User: Which surface of the target, NrdH-redoxin from Rheinheimera, does this antibody Fv cover?

Target: MSATPLVLYSTWGCHLCEEAQSLLTQQQLSFTVLDIVDDPVAFAKFRTSIPVLGAGFQYLYWPFDQESLRDFINEHSLQGK

Starting design: VH: EVQLVESGGGLVQPGGSLRLSCAASGFTSSSFEMHWVRQAPGKGLEWVASIASDGSSTSYADSVKGRFTISADTSKNTAYLQMNSLRAEDTAVYYCARRRRGDDPAALFTFHYWGQGTLVTVSS VL: DIQMTQSPSSLSASVGDRVTITCRASQSIDGFFAWYQQKPGKAPKLLIYSASKLQSGVPSRFSGSRSGTDFTLTISSLQPEDFATYYCQQQYVTTITFGQGTKVEIK

In silico complex, binder last:
């Protein structure tokens, strides 16, 4: 495929994770939501940092907003087409 | 008011089956996320099973794998624990529990909401 | 798995006493650690999370501390409602483990 998949690292009950998901949806980005309790590596890495937006080995850590999200996407050419 | 209420406990013979229910109310969003923790008489707490918030992933303690199944029905705000091939050592009070909500990631992995427990006795 | 070993298994104390309970983790778990209180016939209640942070509504006589892999719950002046069993829990990995419990009884 032409674009690196976006993954939002989150968990249930995380208010900031809900906020981050809303930002991604508002920019009409294609992404999956990963609950870090289901992935031991993600849990160890991100448990105090969620929400985190991942694209391969590139990460955007909270806080971020529409501008910094757009900059991250553009800077890394993440939603090709 | 946030509340978790277990039901379905009772007396059963070894090799028998029971289904426990945990009804959730007062939560602001539908969620499958639920945990079962049991306590044998006079003993400590033992985690049994968990179901992820989207209902897609489950995990089990080794002592119950292959015998117990956790599931949820979001339309009824209820989680279930199907217990098969019951043994004497499964005798316990079974609690359902849910994690804390909030902005602090460090707090999200604590069990803040607990039900009152339901007793399961496995005896001939 | 991460083993959580509590000490003592039980203790007797009088109202007003300072009570200290210890929980040792079998490996480094940083501060990812909680204390629960359970009264007879009741569900557990969260007291402390992140090793030292007091849950809302918990009296200030309760405190938690950490030194390496040793975690301590302190009750500065024991009250009648504090006679209960106390459990520790590690939160370092998703495999959930509790300590075996410490029963605090009236002397």
């Amino acid at each position: 495929m032409s674009a690196t998949p976006l993954v939002l690292y989150s968990t249930w009950g995380c208010h900031l994770c809900e906020e981050a998901q809303s930002l991604l949806t508002q920019q009409q980005l294609s992404f999956t939501v990963l609950d870090i309790v289901d992935d031991p590596v993600a849990f160890a890495k991100f448990r105090t940092s969620i929400p985190v937006l991942g694209a391969g080995f590139q990460y955007l850590y909270w806080p971020f907003d529409q501008e910094s999200l757009r900059d991250f996407i553009n800077e890394h050419s993440l939603q090709g087409k | 008011e946030v509340q978790l209420v277990e039901s379905g406990g009772g007396l059963v013979q070894p090799g028998g089956s029971l289904r426990l229910s945990c009804a959730a109310s007062g939560f602001t969003s539908s969620s499958f996320e639920m945990h079962w923790v049991r306590q044998a008489p006079g003993k400590g707490l033992e985690w049994v099973a968990s179901i992820a918030s989207d209902g897609s992933s489950t995990s089990y303690a080794d002592s119950v794998k292959g015998r117990f199944t956790i599931s949820a029905d979001t339309s009824k705000n209820t989680a279930y624990l199907q217990m098969n091939s019951l043994r004497a050592e499964d005798t316990a009070v079974y609690y359902c529990a849910r994690r804390r909500r909030g902005d602090d990631p460090a707090a999200l992995f604590t069990f803040h909401y607990w039900g009152q427990g339901t007793l399961v006795t496995v005896s001939s | 798995d991460i083993q959580m070993t509590q000490s003592p298994s039980s203790l007797s104390a009088s109202v007003g006493d300072r009570v200290t309970i210890t929980c040792r983790a079998s490996q480094s778990i940083d501060g990812f650690f909680a204390w629960y209180q359970q009264k007879p016939g009741k569900a557990p209640k969260l007291l402390i999370y992140s090793a030292s942070k007091l849950q809302s509504g918990v009296p200030s006589r309760f405190s938690g501390s950490r030194s390496g892999t040793d975690f301590t719950l302190t009750i500065s002046s024991l009250q009648p409602e504090d006679f209960a069993t106390y459990y520790c829990q590690q939160q370092y990995v998703t495999t959930i483990t509790f300590g075996q419990g410490t029963k605090v009884e009236i002397k």

Reply: It covers the target's loops at T11 to C14 and R47 to I50, plus helical residues including E18, V37, D38 and F43. Numbering runs sequentially along each chain, without an antibody scheme. Binder residues carry VH or VL, and unprefixed residues are the target's. All structures and outcomes here are computed by a prediction model, not measured in an assay.

User: VH S31 lies against W12, and VH P105 against T48 and I50. What do VH S31V and VH P105D do?

Reply: Predicted binding is much weaker, and the model cannot place the binder reliably. A charge beside nonpolar I50 may be costly, though either mutation could be responsible.

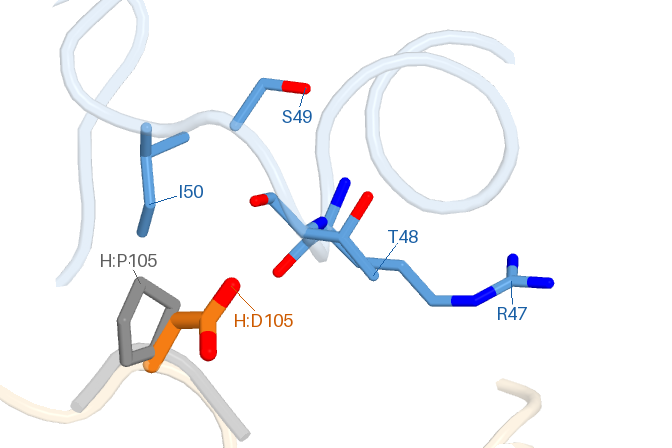
VH P105D beside R47, T48, S49 and I50, with the old side chain gray, the new one orange and target residues blue. Only one of the repeated predictions is pictured each time, with dashes for its possible hydrogen bonds; the text goes by what most predictions agree on, which may be fewer bonds.

User: VH D103 grazes H15 and L16, while VH L108 rests on T11, G13 and C14. How about VH D103N with VH L108R?

Reply: This variant scores far below the starting design. Its placement is uncertain, but a long, charged arginine plausibly suits leucine's snug site poorly.

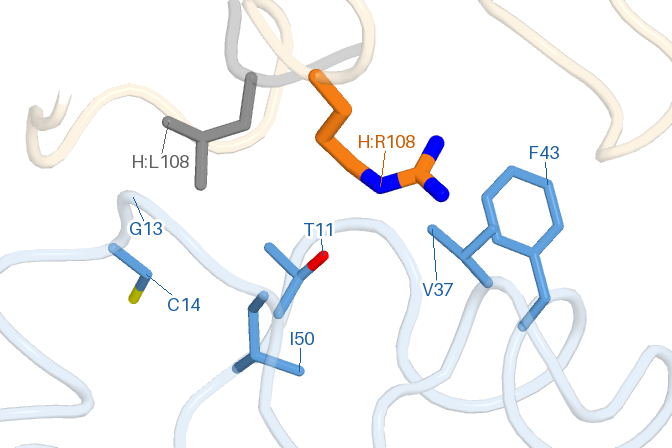
VH L108R with T11, G13, C14, V37, F43 and I50.

User: VH R101 touches W12 and G13 and forms a salt bridge with E18. VH F109 meets T11, I36, V37 and F43, and VL Q91 has a backbone hydrogen bond with R47. What about VH R101T, VH F109P and VL Q91T?

Reply: They come out far behind in the prediction, with no dependable structure. Losing both a charge pair and an aromatic ring may be too much.

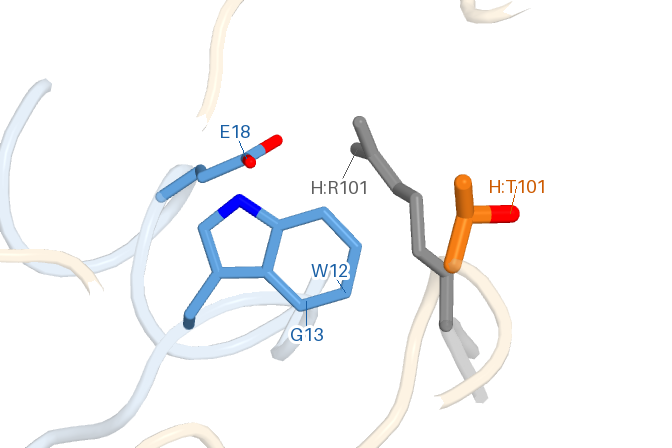
VH R101T laid onto the earlier pose, near W12, G13 and E18.

User: What if VH L108G replaces the leucine on T11, G13 and C14, while VL F32R replaces a ring against R47 and T48?

Reply: The pair is computed to be strongly unfavorable. The binding mode is unresolved, but glycine could leave a cavity and arginine could repel R47.

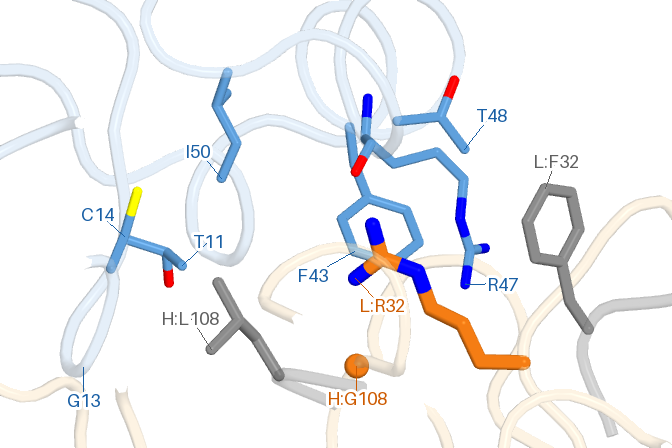
VL F32R and VH L108G laid onto the earlier pose, near T11, G13, C14, F43, R47 and T48.

User: VH S29 skims W12, VH S31 lies against it, and VL F32 covers R47 and T48. How do VH S29G, VH S31L and VL F32V fare?

Reply: They score below the starting design. VH G29 has no stable contact, while VH L31 rests on W12 and makes a backbone hydrogen bond with it. VL V32 only brushes F43 and R47. VL Y92 and VL V93 gain contact with F43, but perhaps too little to replace the ring.

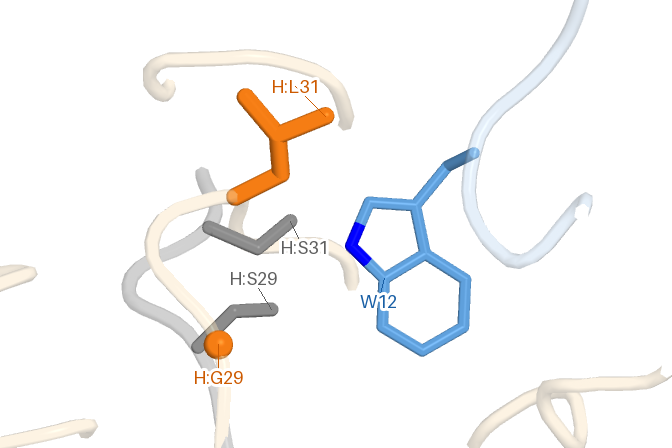
VH S31L and VH S29G beside W12.

User: VH S31 and VH S53 both touch W12, and VH L108 sits on T11, G13 and C14. What follows from VH S31H, VH S53R and VH L108F?

Reply: The set is predicted to diminish binding, and no trustworthy pose emerges. Every replacement is larger, so crowding is possible.

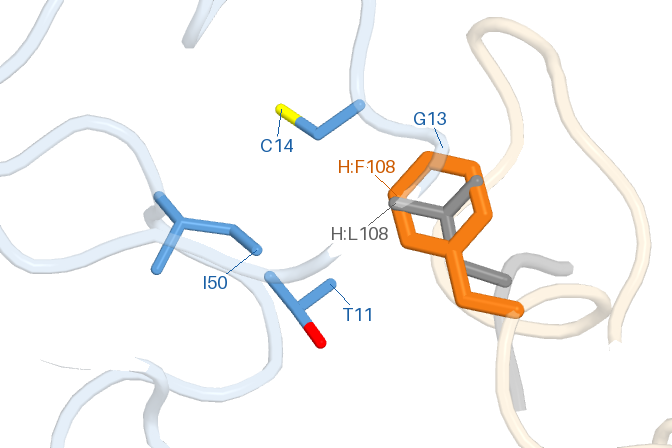
VH L108F with T11, G13, C14 and I50.

User: VH F32 has no stable contact, VH D103 grazes H15 and L16, and VL T94 meets V37 and F43. What about VH F32P, VH D103Y and VL T94V?

Reply: Predicted binding is stronger, and this variant becomes the running best. VH Y103 settles against H15 and L16, VL V94 keeps V37, and VH P32 has no steady partner. VH S57 loses its hydrogen bond to D38. The tyrosine's broader contact may help, though its share cannot be separated.

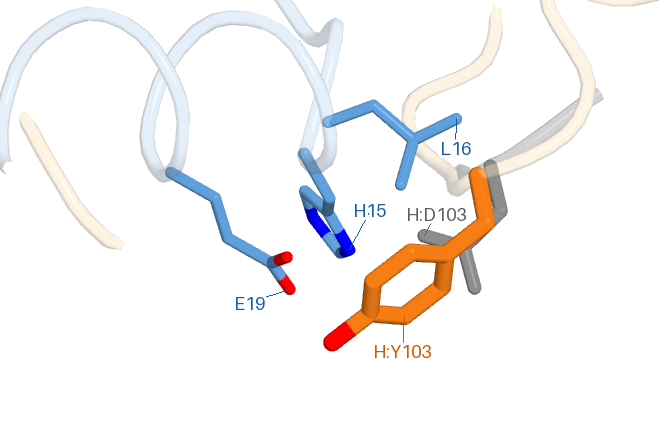
VH D103Y beside H15, L16 and E19.

User: Here VH R101 touches W12 and G13, VH F109 meets T11, I36, V37 and F43, and VL F32 covers R47 and T48. What do VH R101K, VH F109Y and VL F32L do?

Reply: They score far below the running best, without a reliable pose. Though chemically conservative, these swaps may disturb contacts that depend on exact shape.

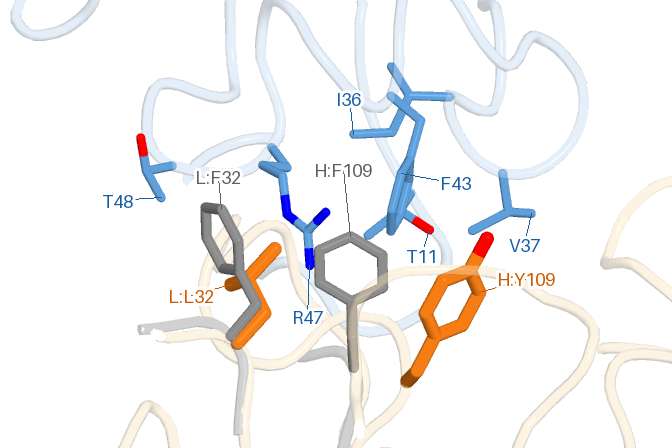
VH F109Y and VL F32L laid onto the earlier pose, near T11, I36, V37, F43, R47 and T48.

User: VH S29 skims W12, VH R99 hydrogen-bonds to T11, and VL F32 rests on R47 and T48. And VH S29L with VH R99K and VL F32W?

Reply: That variant comes out far behind in the prediction, and its docking is uncertain. Lysine may not reproduce arginine's hydrogen bond, or tryptophan may be too bulky.

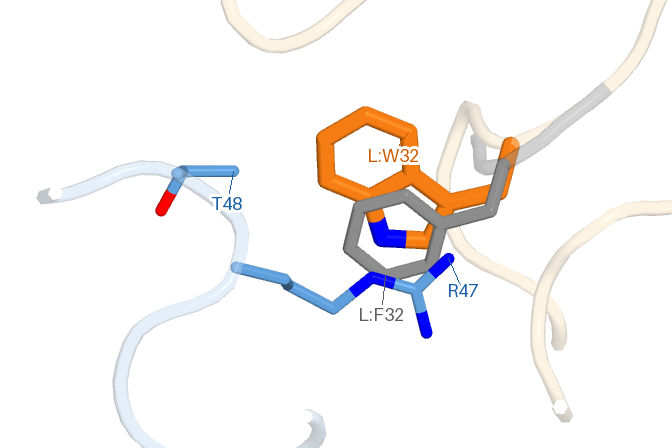
VL F32W beside R47 and T48.

User: In the running best, VH F27 touches W12, VH S53 hydrogen-bonds to D35, and VH Y103 lies on H15 and L16. How about VH F27W, VH S53N and VH Y103F?

Reply: Together they are computed to be strongly unfavorable. With no credible structure, the contacts cannot explain why.

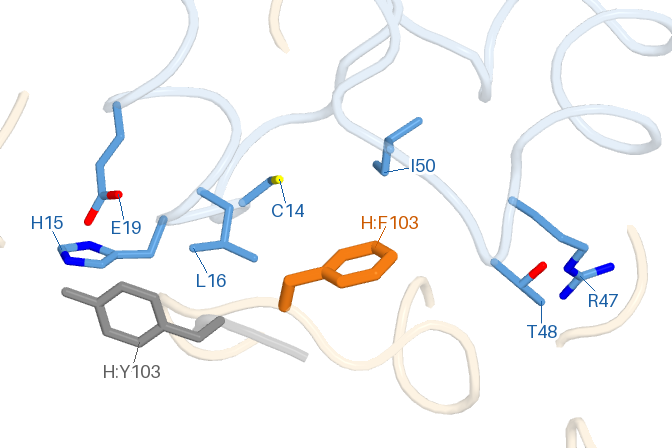
VH Y103F with C14, H15, L16, E19, R47, T48 and I50.

User: What about VH S29Y, at the edge of W12, with VL Q91N, where a backbone hydrogen bond holds R47?

Reply: Predicted binding is much weaker, and the model settles on no clear arrangement. A backbone bond need not depend on the side chain, so the cause is unclear.

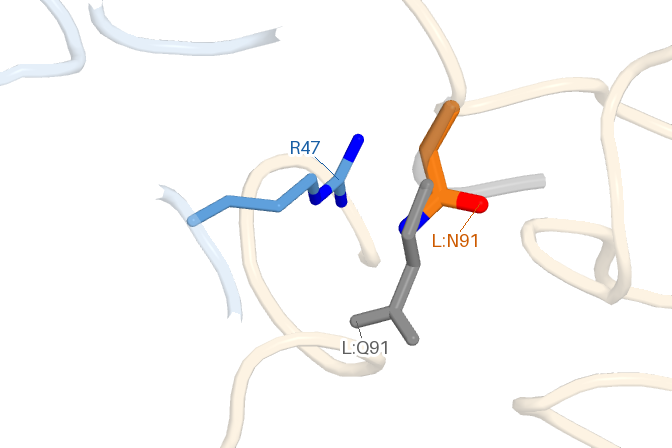
VL Q91N beside R47.

User: VH S29 skims W12 and VH E33 rests against it. What happens with VH S29D and VH E33R?

Reply: The pair is predicted to boost binding and becomes the running best. VH R33 forms salt bridges with D35 and D38 and touches V37, while VH D29 has no stable contact. VH P32 now meets W12, VH S57 regains its bond to D38, and VH D54 no longer sits close to that like charge. Reversing the charge beside an acidic patch is the likely reason, though it is not tested alone.

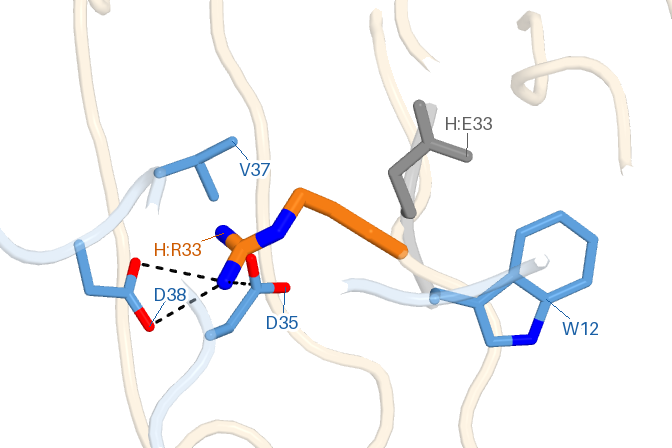
VH E33R with W12, D35, V37 and D38.

User: VH L108 sits on T11, G13 and C14, VL Y92 hydrogen-bonds to R47 and lies against it, and VL V93 brushes F43. What do VH L108I, VL Y92G and VL V93A do?

Reply: They score far below the running best. The pose shifts, VH I108 keeps only T11, and VH R99 loses its bond to T11. VL G92 just grazes F43 and R47, and VL A93 still brushes F43. A looser hold on both target loops probably contributes.

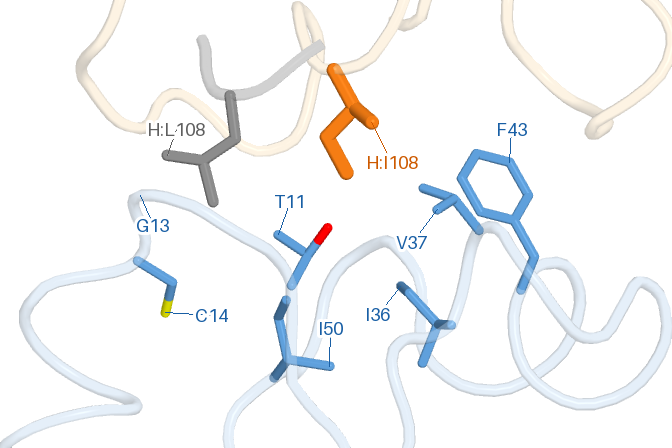
VH L108I with T11, G13, C14, I36, V37, F43 and I50.

User: Neither VH F27 nor VH A106 has a steady contact in the running best. What about VH F27W with VH A106Y?

Reply: This variant comes out ahead in the prediction and is carried forward. The binder shifts, VH W27 meets W12, and VH Y103 reaches T11. VH S57 now bonds to the backbone of D38, while VH Y106 has no stable partner. The larger ring against W12 may help, but VH F27W also appears in an earlier losing variant, so context seems to matter.

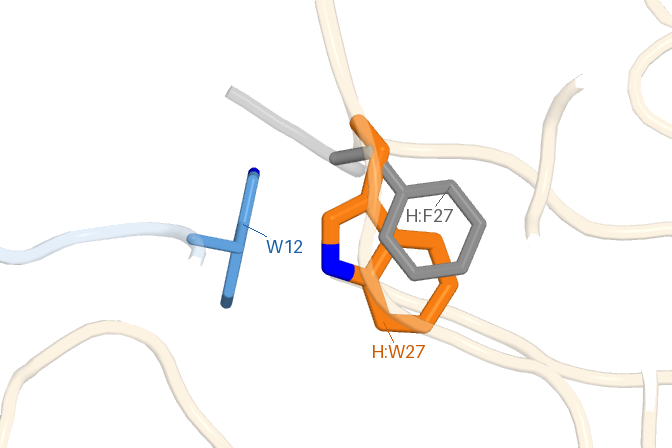
VH F27W beside W12, with the old binder laid onto the new pose.

User: Now VH R99 hydrogen-bonds to T11 and the W12 backbone. VH Y103 touches T11, C14 and I50 and bonds to the backbone of R47 and S49. How do VH R99V and VH Y103F fare?

Reply: Predicted binding is weaker. VH V99 touches W12, and VH F103 meets T11, G13, C14 and I50, but their hydrogen bonds are gone and VH W27 leaves W12. Nonpolar contact alone seems a poor substitute here.

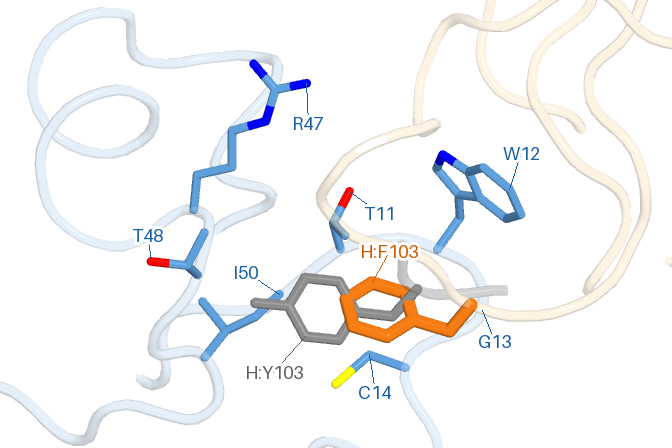
VH Y103F with T11, W12, G13, C14, R47, T48 and I50.

User: Suppose VH R99V, replacing the arginine bonded to T11 and W12, comes with VH R101D, replacing the one on W12, G13 and E18?

Reply: That is computed to be unfavorable. Neither new residue holds a steady contact, and VH W27, VH S30 and VH P32 all lose W12. Aspartate cannot pair with acidic E18, which probably adds to the cost.

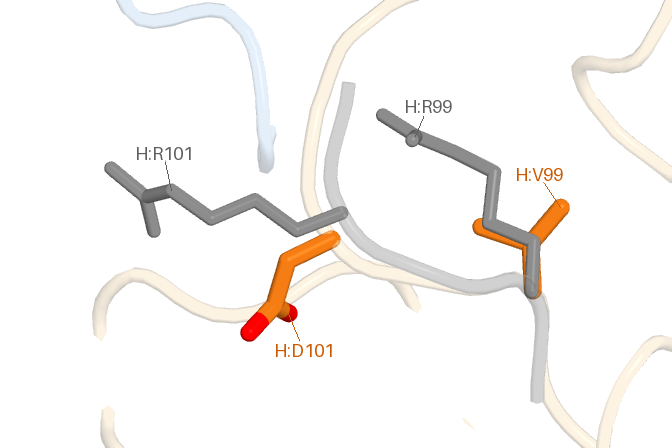
VH R101D and VH R99V, with the old binder laid onto the new pose and no target residue close enough to draw.

User: VH S57 touches D38 and bonds to its backbone, VH F109 rests on V37 and F43, and VL F32 on R47. What about VH S57K, VH F109T and VL F32E?

Reply: The variant scores below the running best. VH K57 touches D38 without a salt bridge, VH T109 only skims V37, and VL E32 hardly reaches R47. Neither new charge pairs up, and losing both rings likely outweighs gains such as VH Y106 meeting R47.

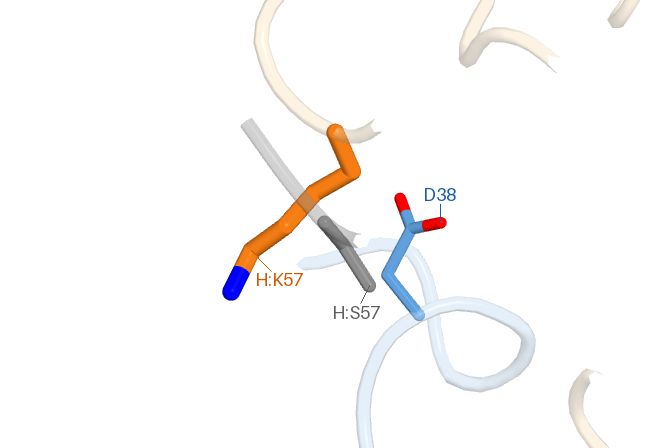
VH S57K beside D38.

User: VH P32 lies against W12, and VH Y103 spans T11, C14 and I50 while bonding to the R47 and S49 backbone. What do VH P32Y and VH Y103F do?

Reply: They are predicted to diminish binding sharply. The pose shifts, VH Y32 merely grazes W12, and VH F103 keeps C14 and I50 without the hydrogen bonds. VH R33 also loses its salt bridge with D38. The missing hydroxyl may matter, since every variant with VH Y103F falls behind, but that mutation never appears alone.

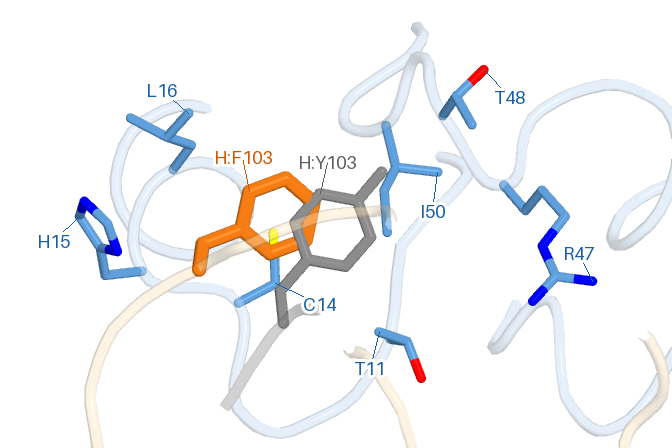
VH Y103F with T11, C14, H15, L16, R47, T48 and I50.

User: Which design is best overall?

Reply: The one carrying VH F27W, VH S29D, VH F32P, VH E33R, VH D103Y, VH A106Y and VL T94V. It comes out far ahead of the start in the prediction, with a confidently modelled interface.

Final design: VH: EVQLVESGGGLVQPGGSLRLSCAASGWTDSSPRMHWVRQAPGKGLEWVASIASDGSSTSYADSVKGRFTISADTSKNTAYLQMNSLRAEDTAVYYCARRRRGYDPYALFTFHYWGQGTLVTVSS VL: DIQMTQSPSSLSASVGDRVTITCRASQSIDGFFAWYQQKPGKAPKLLIYSASKLQSGVPSRFSGSRSGTDFTLTISSLQPEDFATYYCQQQYVVTITFGQGTKVEIK

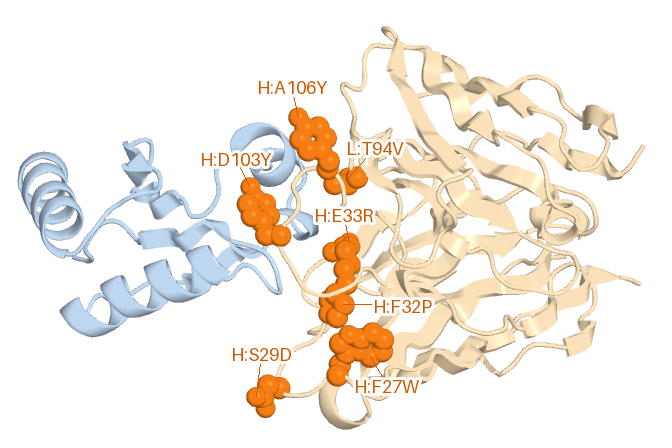
The final complex, with the target pale blue, the binder pale orange and side chains that differ from the start as orange spheres.

User: What does this target want from a binder?

Reply: The predictions favor surrounding W12 with aromatic and compact side chains, here VH W27, VH P32 and hydrogen-bonding VH S30. They favor arginines at VH 33 for D38, VH 101 for E18 and VH 99 for hydrogen bonds to T11 and W12. Tyrosine at VH 103 links the two target loops. VH L108, VH F109 and VL V94 give nonpolar cover to the patch around V37 and F43. R47 is held by VL F32 and VH P105, with backbone hydrogen bonds involving VL Q91 and VL Y92.

The predictions disfavor variants that remove the VH 99 or VH 101 arginine, drop the VH 103 hydroxyl, or replace VH L108, VH F109 or VL F32, even with similar residues. Because the mutations come in groups, each single-position preference remains an inference.